The target is GTP cyclohydrolase from Thermoactinomycetaceae, possibly a single domain of it.

Target sequence: MFLAILHYLLTAEEVAKHRQAHRDYLDTCYRKKQLIASGPMVPPTGGLILFRVKKREEVEQIIEQDPFFKNGVAEYQVMEFDAVKSDPEFRAMFLDE

Starting minibinder sequence: MSKEEAKKLLKNLLKRFSNPKYSFTGRLARRDFENRKKALAFAMRRLRKEGYKLSPEEIKEVERVLKQSKKNLEEEEKKRKKKKR

The predicted pose of the binder on its target:
Amino acid sequence: MFLAILHYLLTAEEVAKHRQAHRDYLDTCYRKKQLIASGPMVPPTGGLILFRVKKREEVEQIIEQDPFFKNGVAEYQVMEFDAVKSDPEFRAMFLDE
Amino acid sequence: MSKEEAKKLLKNLLKRFSNPKYSFTGRLARRDFENRKKALAFAMRRLRKEGYKLSPEEIKEVERVLKQSKKNLEEEEKKRKKKKR
Repeated sequence: MFLAILHYLLTAEEVAKHRQAHRDYLDTCYRKKQLIASGPMVPPTGGLILFRVKKREEVEQIIEQDPFFKNGVAEYQVMEFDAVKSDPEFRAMFLDE
Repeated sequence: MSKEEAKKLLKNLLKRFSNPKYSFTGRLARRDFENRKKALAFAMRRLRKEGYKLSPEEIKEVERVLKQSKKNLEEEEKKRKKKKR
């Protein structure tokens, strides 16, 4: 599985200018069933994206078109992990497709 | 943005970009490097707009961080070219 950690590179004022475009872009990714969940950190110094896609190249292609990445709003760290334990319903829905 | 907010932004960016934990990887690496340059330039431009003159030490630190980031980009691009085959 893949997790992206987003860290804002600009002030909250500048981030806000791009937030709607970022959210609209993620909506398209959800419609394509590419994402599992996403949202701001608490405190909101950045965000998290949990991916439904299973290849690093697909994750990077999604990030490349994100308005936050394209406009230099956030820096992304892509982490891969092996979900050796998971909720059985979560596994059935997202991992054993 | 106030002078103090811009100083804090610059300090936080330099701290993050100096941390090897946040090194570039994969096909995103080129854009990540360019975004780092843009973020530092933005912070420095806002400081100048507020009348703050960067010290020689602050200028050196920005240059050091960008030089190291460029080196990391070059290493990552070499790795990616090898894997492409």

Every structure and outcome below is computed, and none has been confirmed by experiment.

In the first trial, the binder mutations Asp32Ile and Phe42Val, both in helix 2, make predicted binding stronger. Ile32 packs against target Phe69 as the aspartate did, but an uncharged side chain may suit that aromatic ring better. Val42 loses target Glu14 and only grazes target Leu10, while binder Arg31 gains a salt bridge to target Glu64. Neither mutation can be credited alone, and both pass into the incumbent, the best design so far.

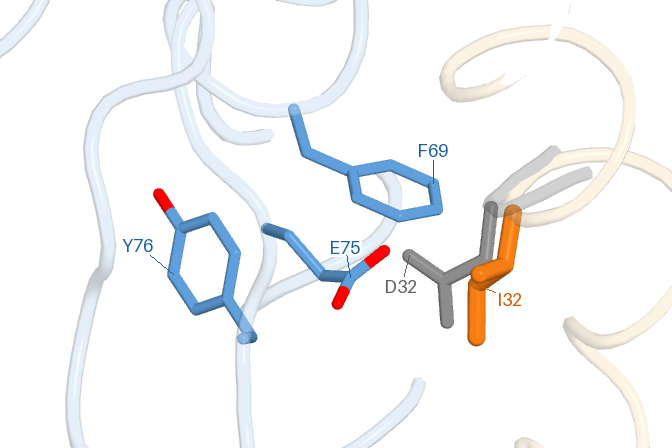
Asp32Ile near target Phe69, Glu75 and Tyr76, with the old side chain gray, the new one orange and target residues blue. Only one of the repeated predictions is pictured each time, with dashes for its possible hydrogen bonds; the description keeps to bonds found in a majority of the models.

Trial 2, containing Phe17Leu and Arg31His, is predicted to bind far more loosely than the incumbent and has no reliable pose. In helix 1, Phe17 rests on target Leu9, while Arg31 reaches target Glu64 and Phe69. Leucine offers less surface, and histidine is shorter and mostly neutral, so either could be responsible.

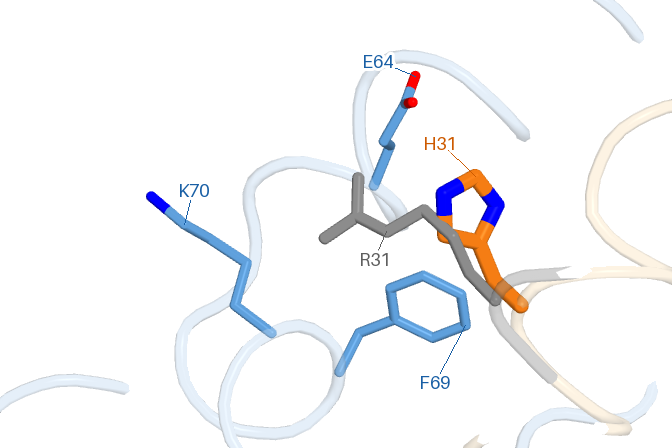
Arg31His beside target Glu64, Phe69 and Lys70.

In silico, Leu28Asn with Val42Tyr in trial 3 should lower affinity sharply, and no dependable complex emerges. In helix 2, Leu28 lies against target Glu60, Ile63, Glu64 and Phe69. A polar amide probably fits this partly greasy patch poorly, although the bulky Tyr42 may contribute.

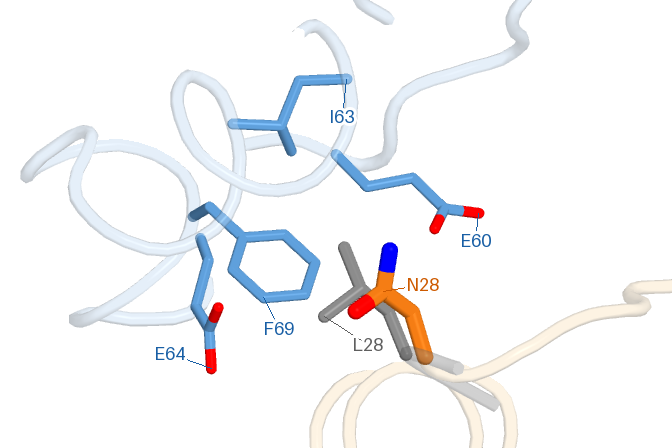
Leu28Asn, laid onto the earlier pose, with target Glu60, Ile63, Glu64 and Phe69.

Following Leu9Tyr and Val42Phe in trial 4, predicted affinity increases over the incumbent. In helix 1, the binder's leucine touched only target Leu10, whereas Tyr9 spreads across target Leu9, Leu10 and Thr11 and hydrogen-bonds to that Leu9's backbone. The restored Phe42 covers target Leu10, Thr11 and Glu14. Fuller coverage of this loop may explain the gain, and both mutations are kept.

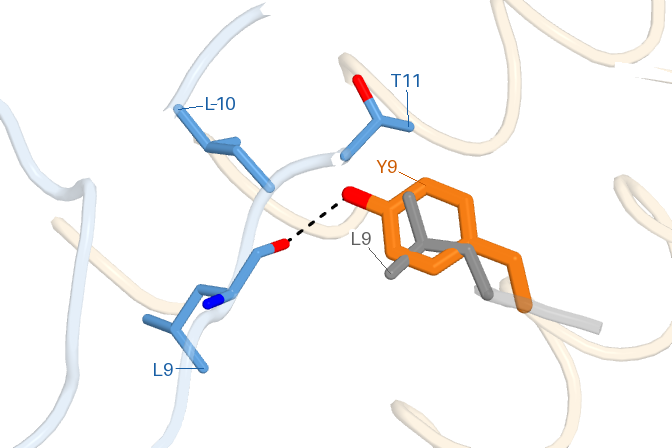
Leu9Tyr against target Leu9, Leu10 and Thr11.

In trial 5, Arg16Asn and Arg36Gln make predicted binding much weaker, leaving the binder's placement uncertain. The arginines, one from each helix, both form salt bridges to target Glu75, and Arg16 also packs on target His7. Neutral amides cannot replace that charge pairing.

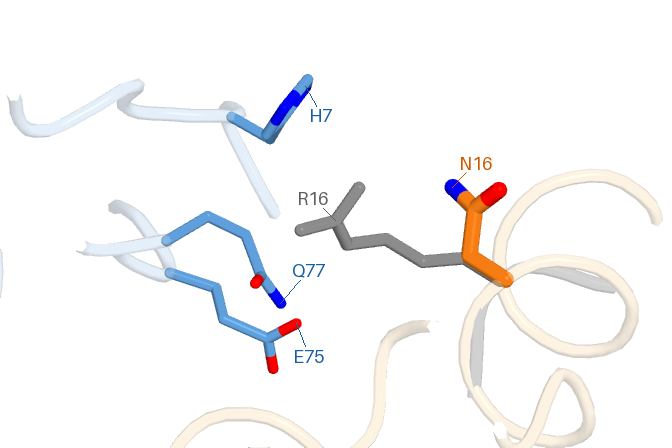
Arg16Asn, laid onto the earlier pose, near target His7, Glu75 and Gln77.

The trial 6 sequence, carrying Arg16Asn and Phe17His, is expected to bind far more loosely, again without a trustworthy pose. Sparing binder Arg36 is not enough here. The short Asn16 probably cannot reach target His7 and Glu75, and histidine is a more polar partner for target Leu9.

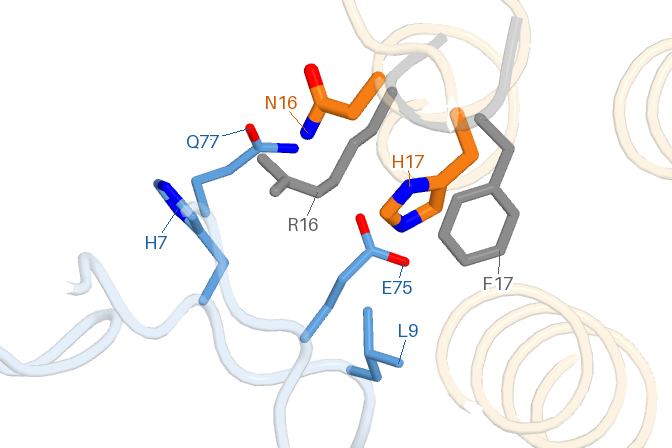
Phe17His and Arg16Asn, laid onto the earlier pose, near target His7, Leu9, Glu75 and Gln77.

Tyr22Val and Phe42Ile, in trial 7, should lower affinity in silico. Tyr22, in the loop between the binder's helices, packs on target Gln77, but valine makes no lasting contact. Ile42 merely brushes target Leu10, and binder Arg16 loses its salt bridge. Both branched side chains seem to lack the reach of the rings they replace.

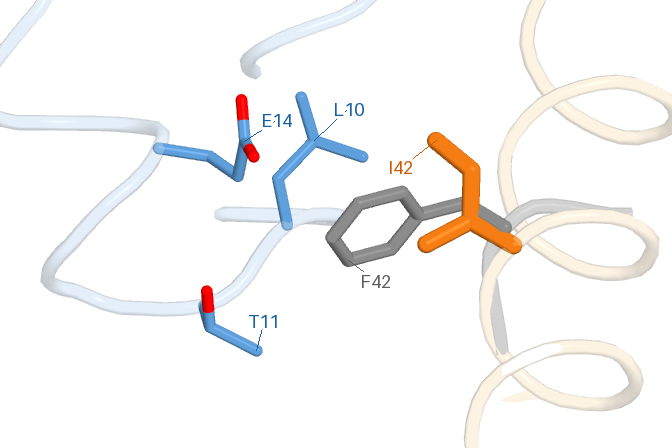
Phe42Ile near target Leu10, Thr11 and Glu14.

After Lys15Glu and Thr25Gln in trial 8, predicted affinity is roughly maintained. Binder position 15, in helix 1, stays clear of the target with either charge. In the loop, Gln25 trades faint contact with target Glu60 for packing on target Val78, while binder Arg31 loses its salt bridge. These shifts may cancel, and the incumbent stays.

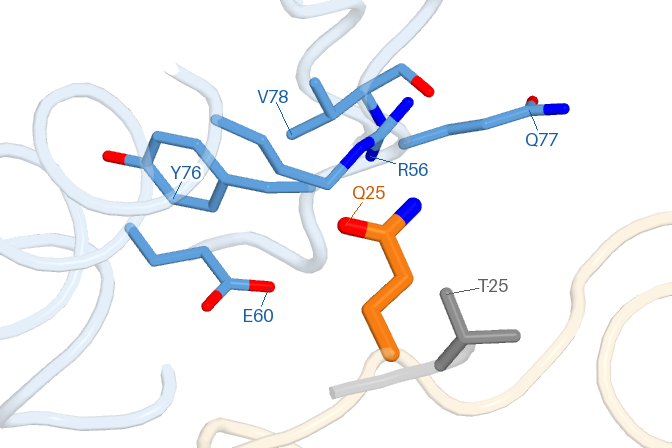
Thr25Gln among target Arg56, Glu60, Tyr76, Gln77 and Val78.

Trial 9's loop mutations, Tyr22Phe and Gly26Asp, weaken predicted binding. Without the hydroxyl, the ring moves from target Gln77 to Glu75. Gly26 lightly touched target Glu60, whereas Asp26 holds no contact, perhaps because the acids repel or because the loop needs glycine's flexibility.

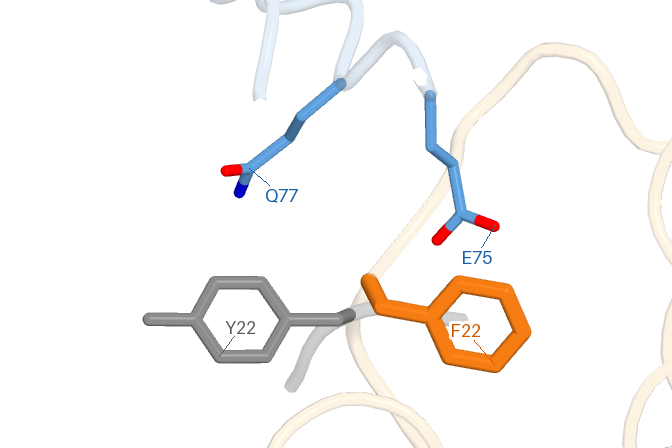
Tyr22Phe beside target Glu75 and Gln77.

With Arg16Asn and Asn35Tyr, the trial 10 sequence is modelled as binding much more loosely. In helix 2, Tyr35 retains asparagine's contacts with target Gly72 and the Phe69 backbone, adding packing on target Leu9 and Phe69 and a hydrogen bond to the Lys70 backbone. However, Asn16 lets go of target His7 and Glu75, and binder Phe42 loses its packing. Added contacts in one place need not repay losses elsewhere.

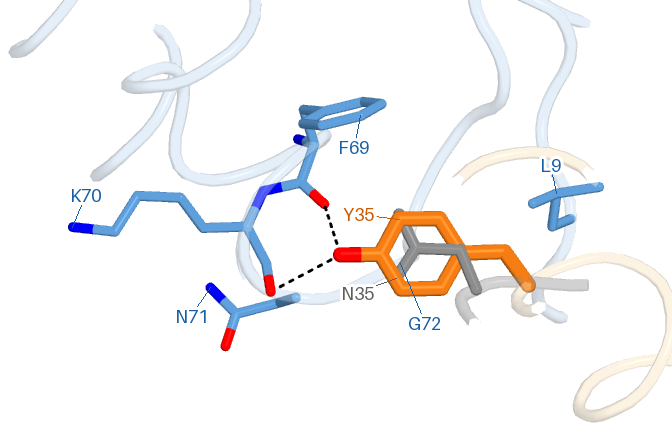
Asn35Tyr with target Leu9, Phe69, Lys70, Asn71 and Gly72.

In silico, Tyr9Leu and Ser23Ala in trial 11 should barely alter affinity. The binder's leucine retains only target Leu10, and loop position 23 stays out of contact. Tyrosine's extra contacts therefore look dispensable, hinting that Phe42 mattered more in trial 4. The incumbent keeps Tyr9.

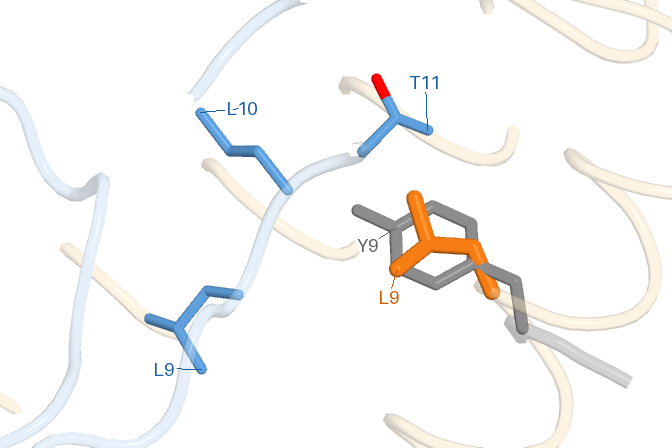
Tyr9Leu against target Leu9, Leu10 and Thr11.

Following Leu13Lys and Phe42Tyr in trial 12, computed affinity decreases steeply. In helix 1, Lys13 still packs on target Leu9 and adds a hydrogen bond to its backbone. Tyr42 keeps phenylalanine's contacts and hydrogen-bonds to target Thr11. These contacts do not explain the drop, though placing polar groups against leucines may be costly, and binder Arg31 loses its salt bridge.

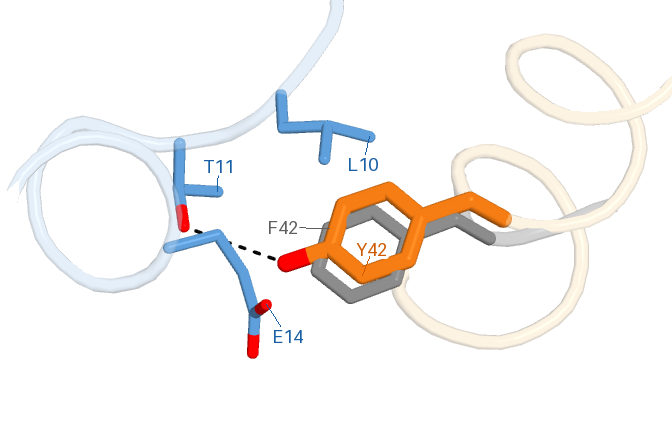
Phe42Tyr beside target Leu10, Thr11 and Glu14.

In trial 13, Leu13Val and Tyr22Lys make predicted binding far weaker. The shorter Val13 hardly reaches target Leu9, binder Tyr9 stops packing on that residue, and Lys22 gives up target Gln77. Together with trial 12, this suggests that binder position 13 needs both length and hydrophobicity, though neither trial isolates it.

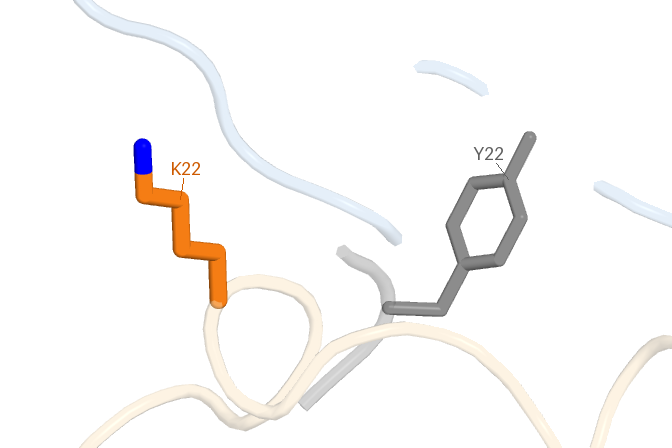
Tyr22Lys, with the old binder laid onto the new pose and no target residue close enough to draw.

The trial 14 sequence, containing Ser23Tyr and Arg31Phe, is predicted to bind far more loosely and finds no convincing pose. Phenylalanine can form neither Arg31's salt bridge to target Glu64 nor its hydrogen bond to that residue's backbone. Ser23 has no stable target contact, but a large ring there could disturb the binder's loop.

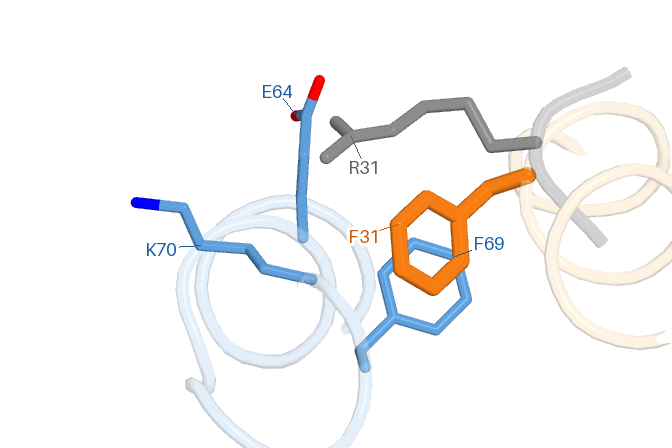
Arg31Phe, laid onto the earlier pose, near target Glu64, Phe69 and Lys70.

Trial 15's Phe17Asp and Ser23Thr should greatly lower computed affinity, and the pose becomes unreliable. The change at position 23 is modest and involves no existing contact. Suspicion falls on Asp17, which replaces the ring on target Leu9 with a charge.

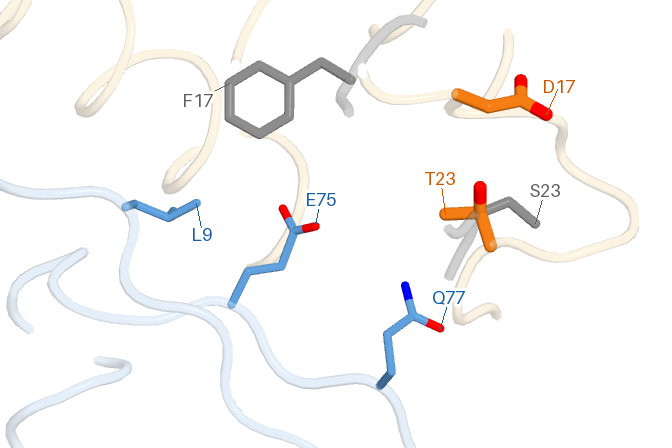
Phe17Asp and Ser23Thr, laid onto the earlier pose, near target Leu9, Glu75 and Gln77.

After Arg16Asn and Phe24Asn in trial 16, predicted affinity falls far below the incumbent's. Asn16 abandons target His7 and Glu75, and loop residue 24 loses its slight contact with target Tyr76 and Gln77. Arg16Asn has now fared badly with every partner mutation, which implicates the missing arginine.

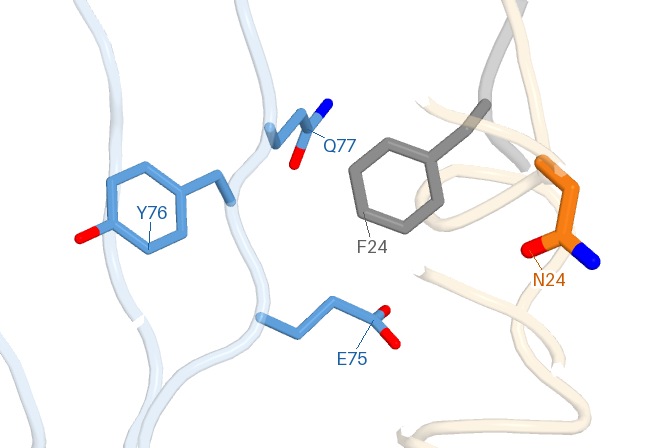
Phe24Asn near target Glu75, Tyr76 and Gln77.

In trial 17, Ile32Gln and Ala41Asp strengthen predicted binding. Gln32 keeps the packing on target Phe69, adds target Tyr76 and hydrogen-bonds to its backbone, a bond isoleucine's side chain cannot form. Binder Arg16 gains a hydrogen bond to target His7, and binder Arg31 exchanges its salt bridge for a hydrogen bond to the target's Lys70 backbone. Position 41, in helix 2, has no steady contact before or after, so Gln32 is the likelier cause. Both mutations enter the incumbent.

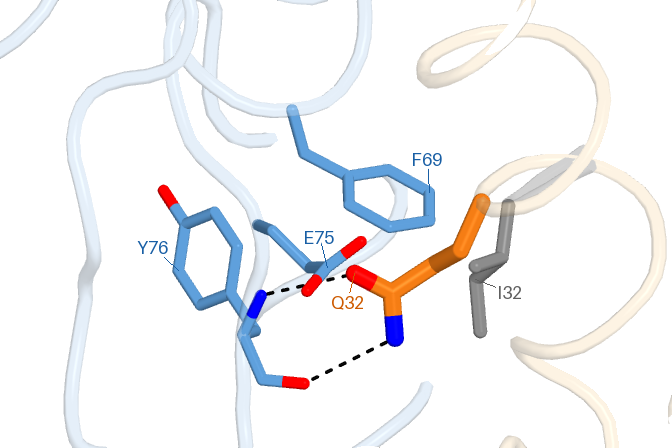
Ile32Gln with target Phe69, Glu75 and Tyr76.

Carrying Phe17Asp and Lys38Tyr, the trial 18 sequence is expected to bind much more loosely than this new incumbent, with no credible pose. Aspartate again removes the hydrophobic partner of target Leu9. In helix 2, tyrosine may also forfeit Lys38's hydrogen bond to the backbone of target Asn71.

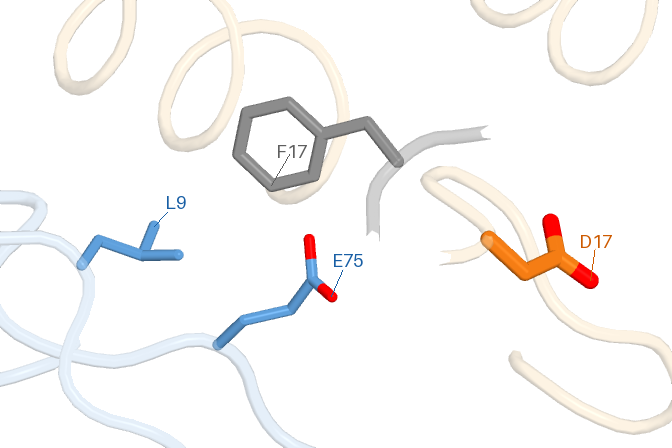
Phe17Asp, laid onto the earlier pose, near target Leu9 and Glu75.

In silico, Arg36Gln and Lys38Gln in trial 19 should lower affinity markedly. Gln38 preserves the bond to target Asn71, but Gln36 reduces the salt bridge with target Glu75 to a neutral hydrogen bond, and binder Ala39 slips off target Leu9. Positive charge seems to matter on this acidic surface, even when hydrogen bonds survive.

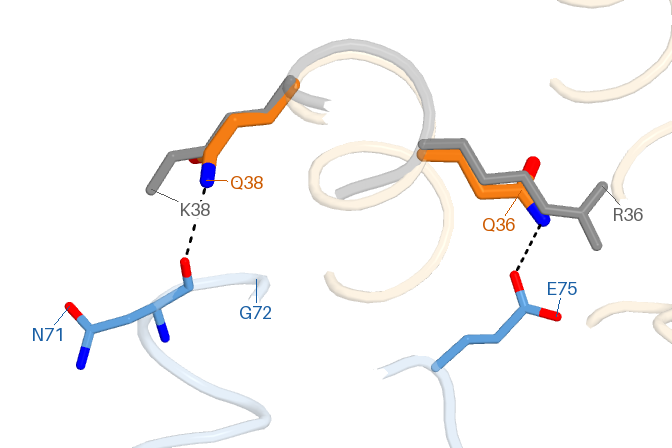
Lys38Gln and Arg36Gln beside target Asn71, Gly72 and Glu75.

The best design is that of trial 17, predicted to bind far better than the start and with a confidently modelled interface. Its net mutations are Leu9Tyr, Asp32Gln and Ala41Asp.

Final sequence: MSKEEAKKYLKNLLKRFSNPKYSFTGRLARRQFENRKKALDFAMRRLRKEGYKLSPEEIKEVERVLKQSKKNLEEEEKKRKKKKR

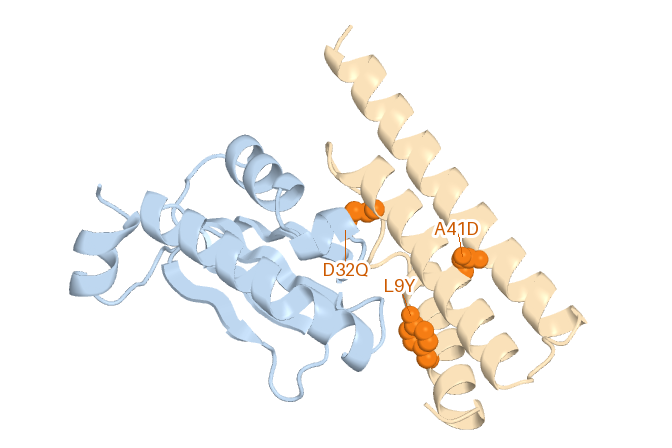
The final complex, with the target pale blue, the binder pale orange and side chains that differ from the start as orange spheres.

Since mutations came in pairs, the lessons for single positions are inferences. The predictions favor hydrophobic cover for target Leu9 and Leu10, supplied by binder Leu13, Phe17 and Phe42, with either tyrosine or leucine at binder position 9. Around target Phe69, they favor binder Leu28, Arg31 and an uncharged residue at position 32, preferably a glutamine that also reaches the backbone of target Tyr76. They favor positive charge from binder Arg16 and Arg36 at target Glu75, and retaining binder Tyr22 against target Gln77 and binder Asn35 and Lys38 against the target backbone.

Binder positions 15, 25 and 41 appear more tolerant. The predictions disfavor neutralizing the interface arginines, shrinking the residues that cover target Leu9 or making them polar, and adding an acid near target Glu60. Extra hydrogen bonds do not appear to compensate for losing these anchors.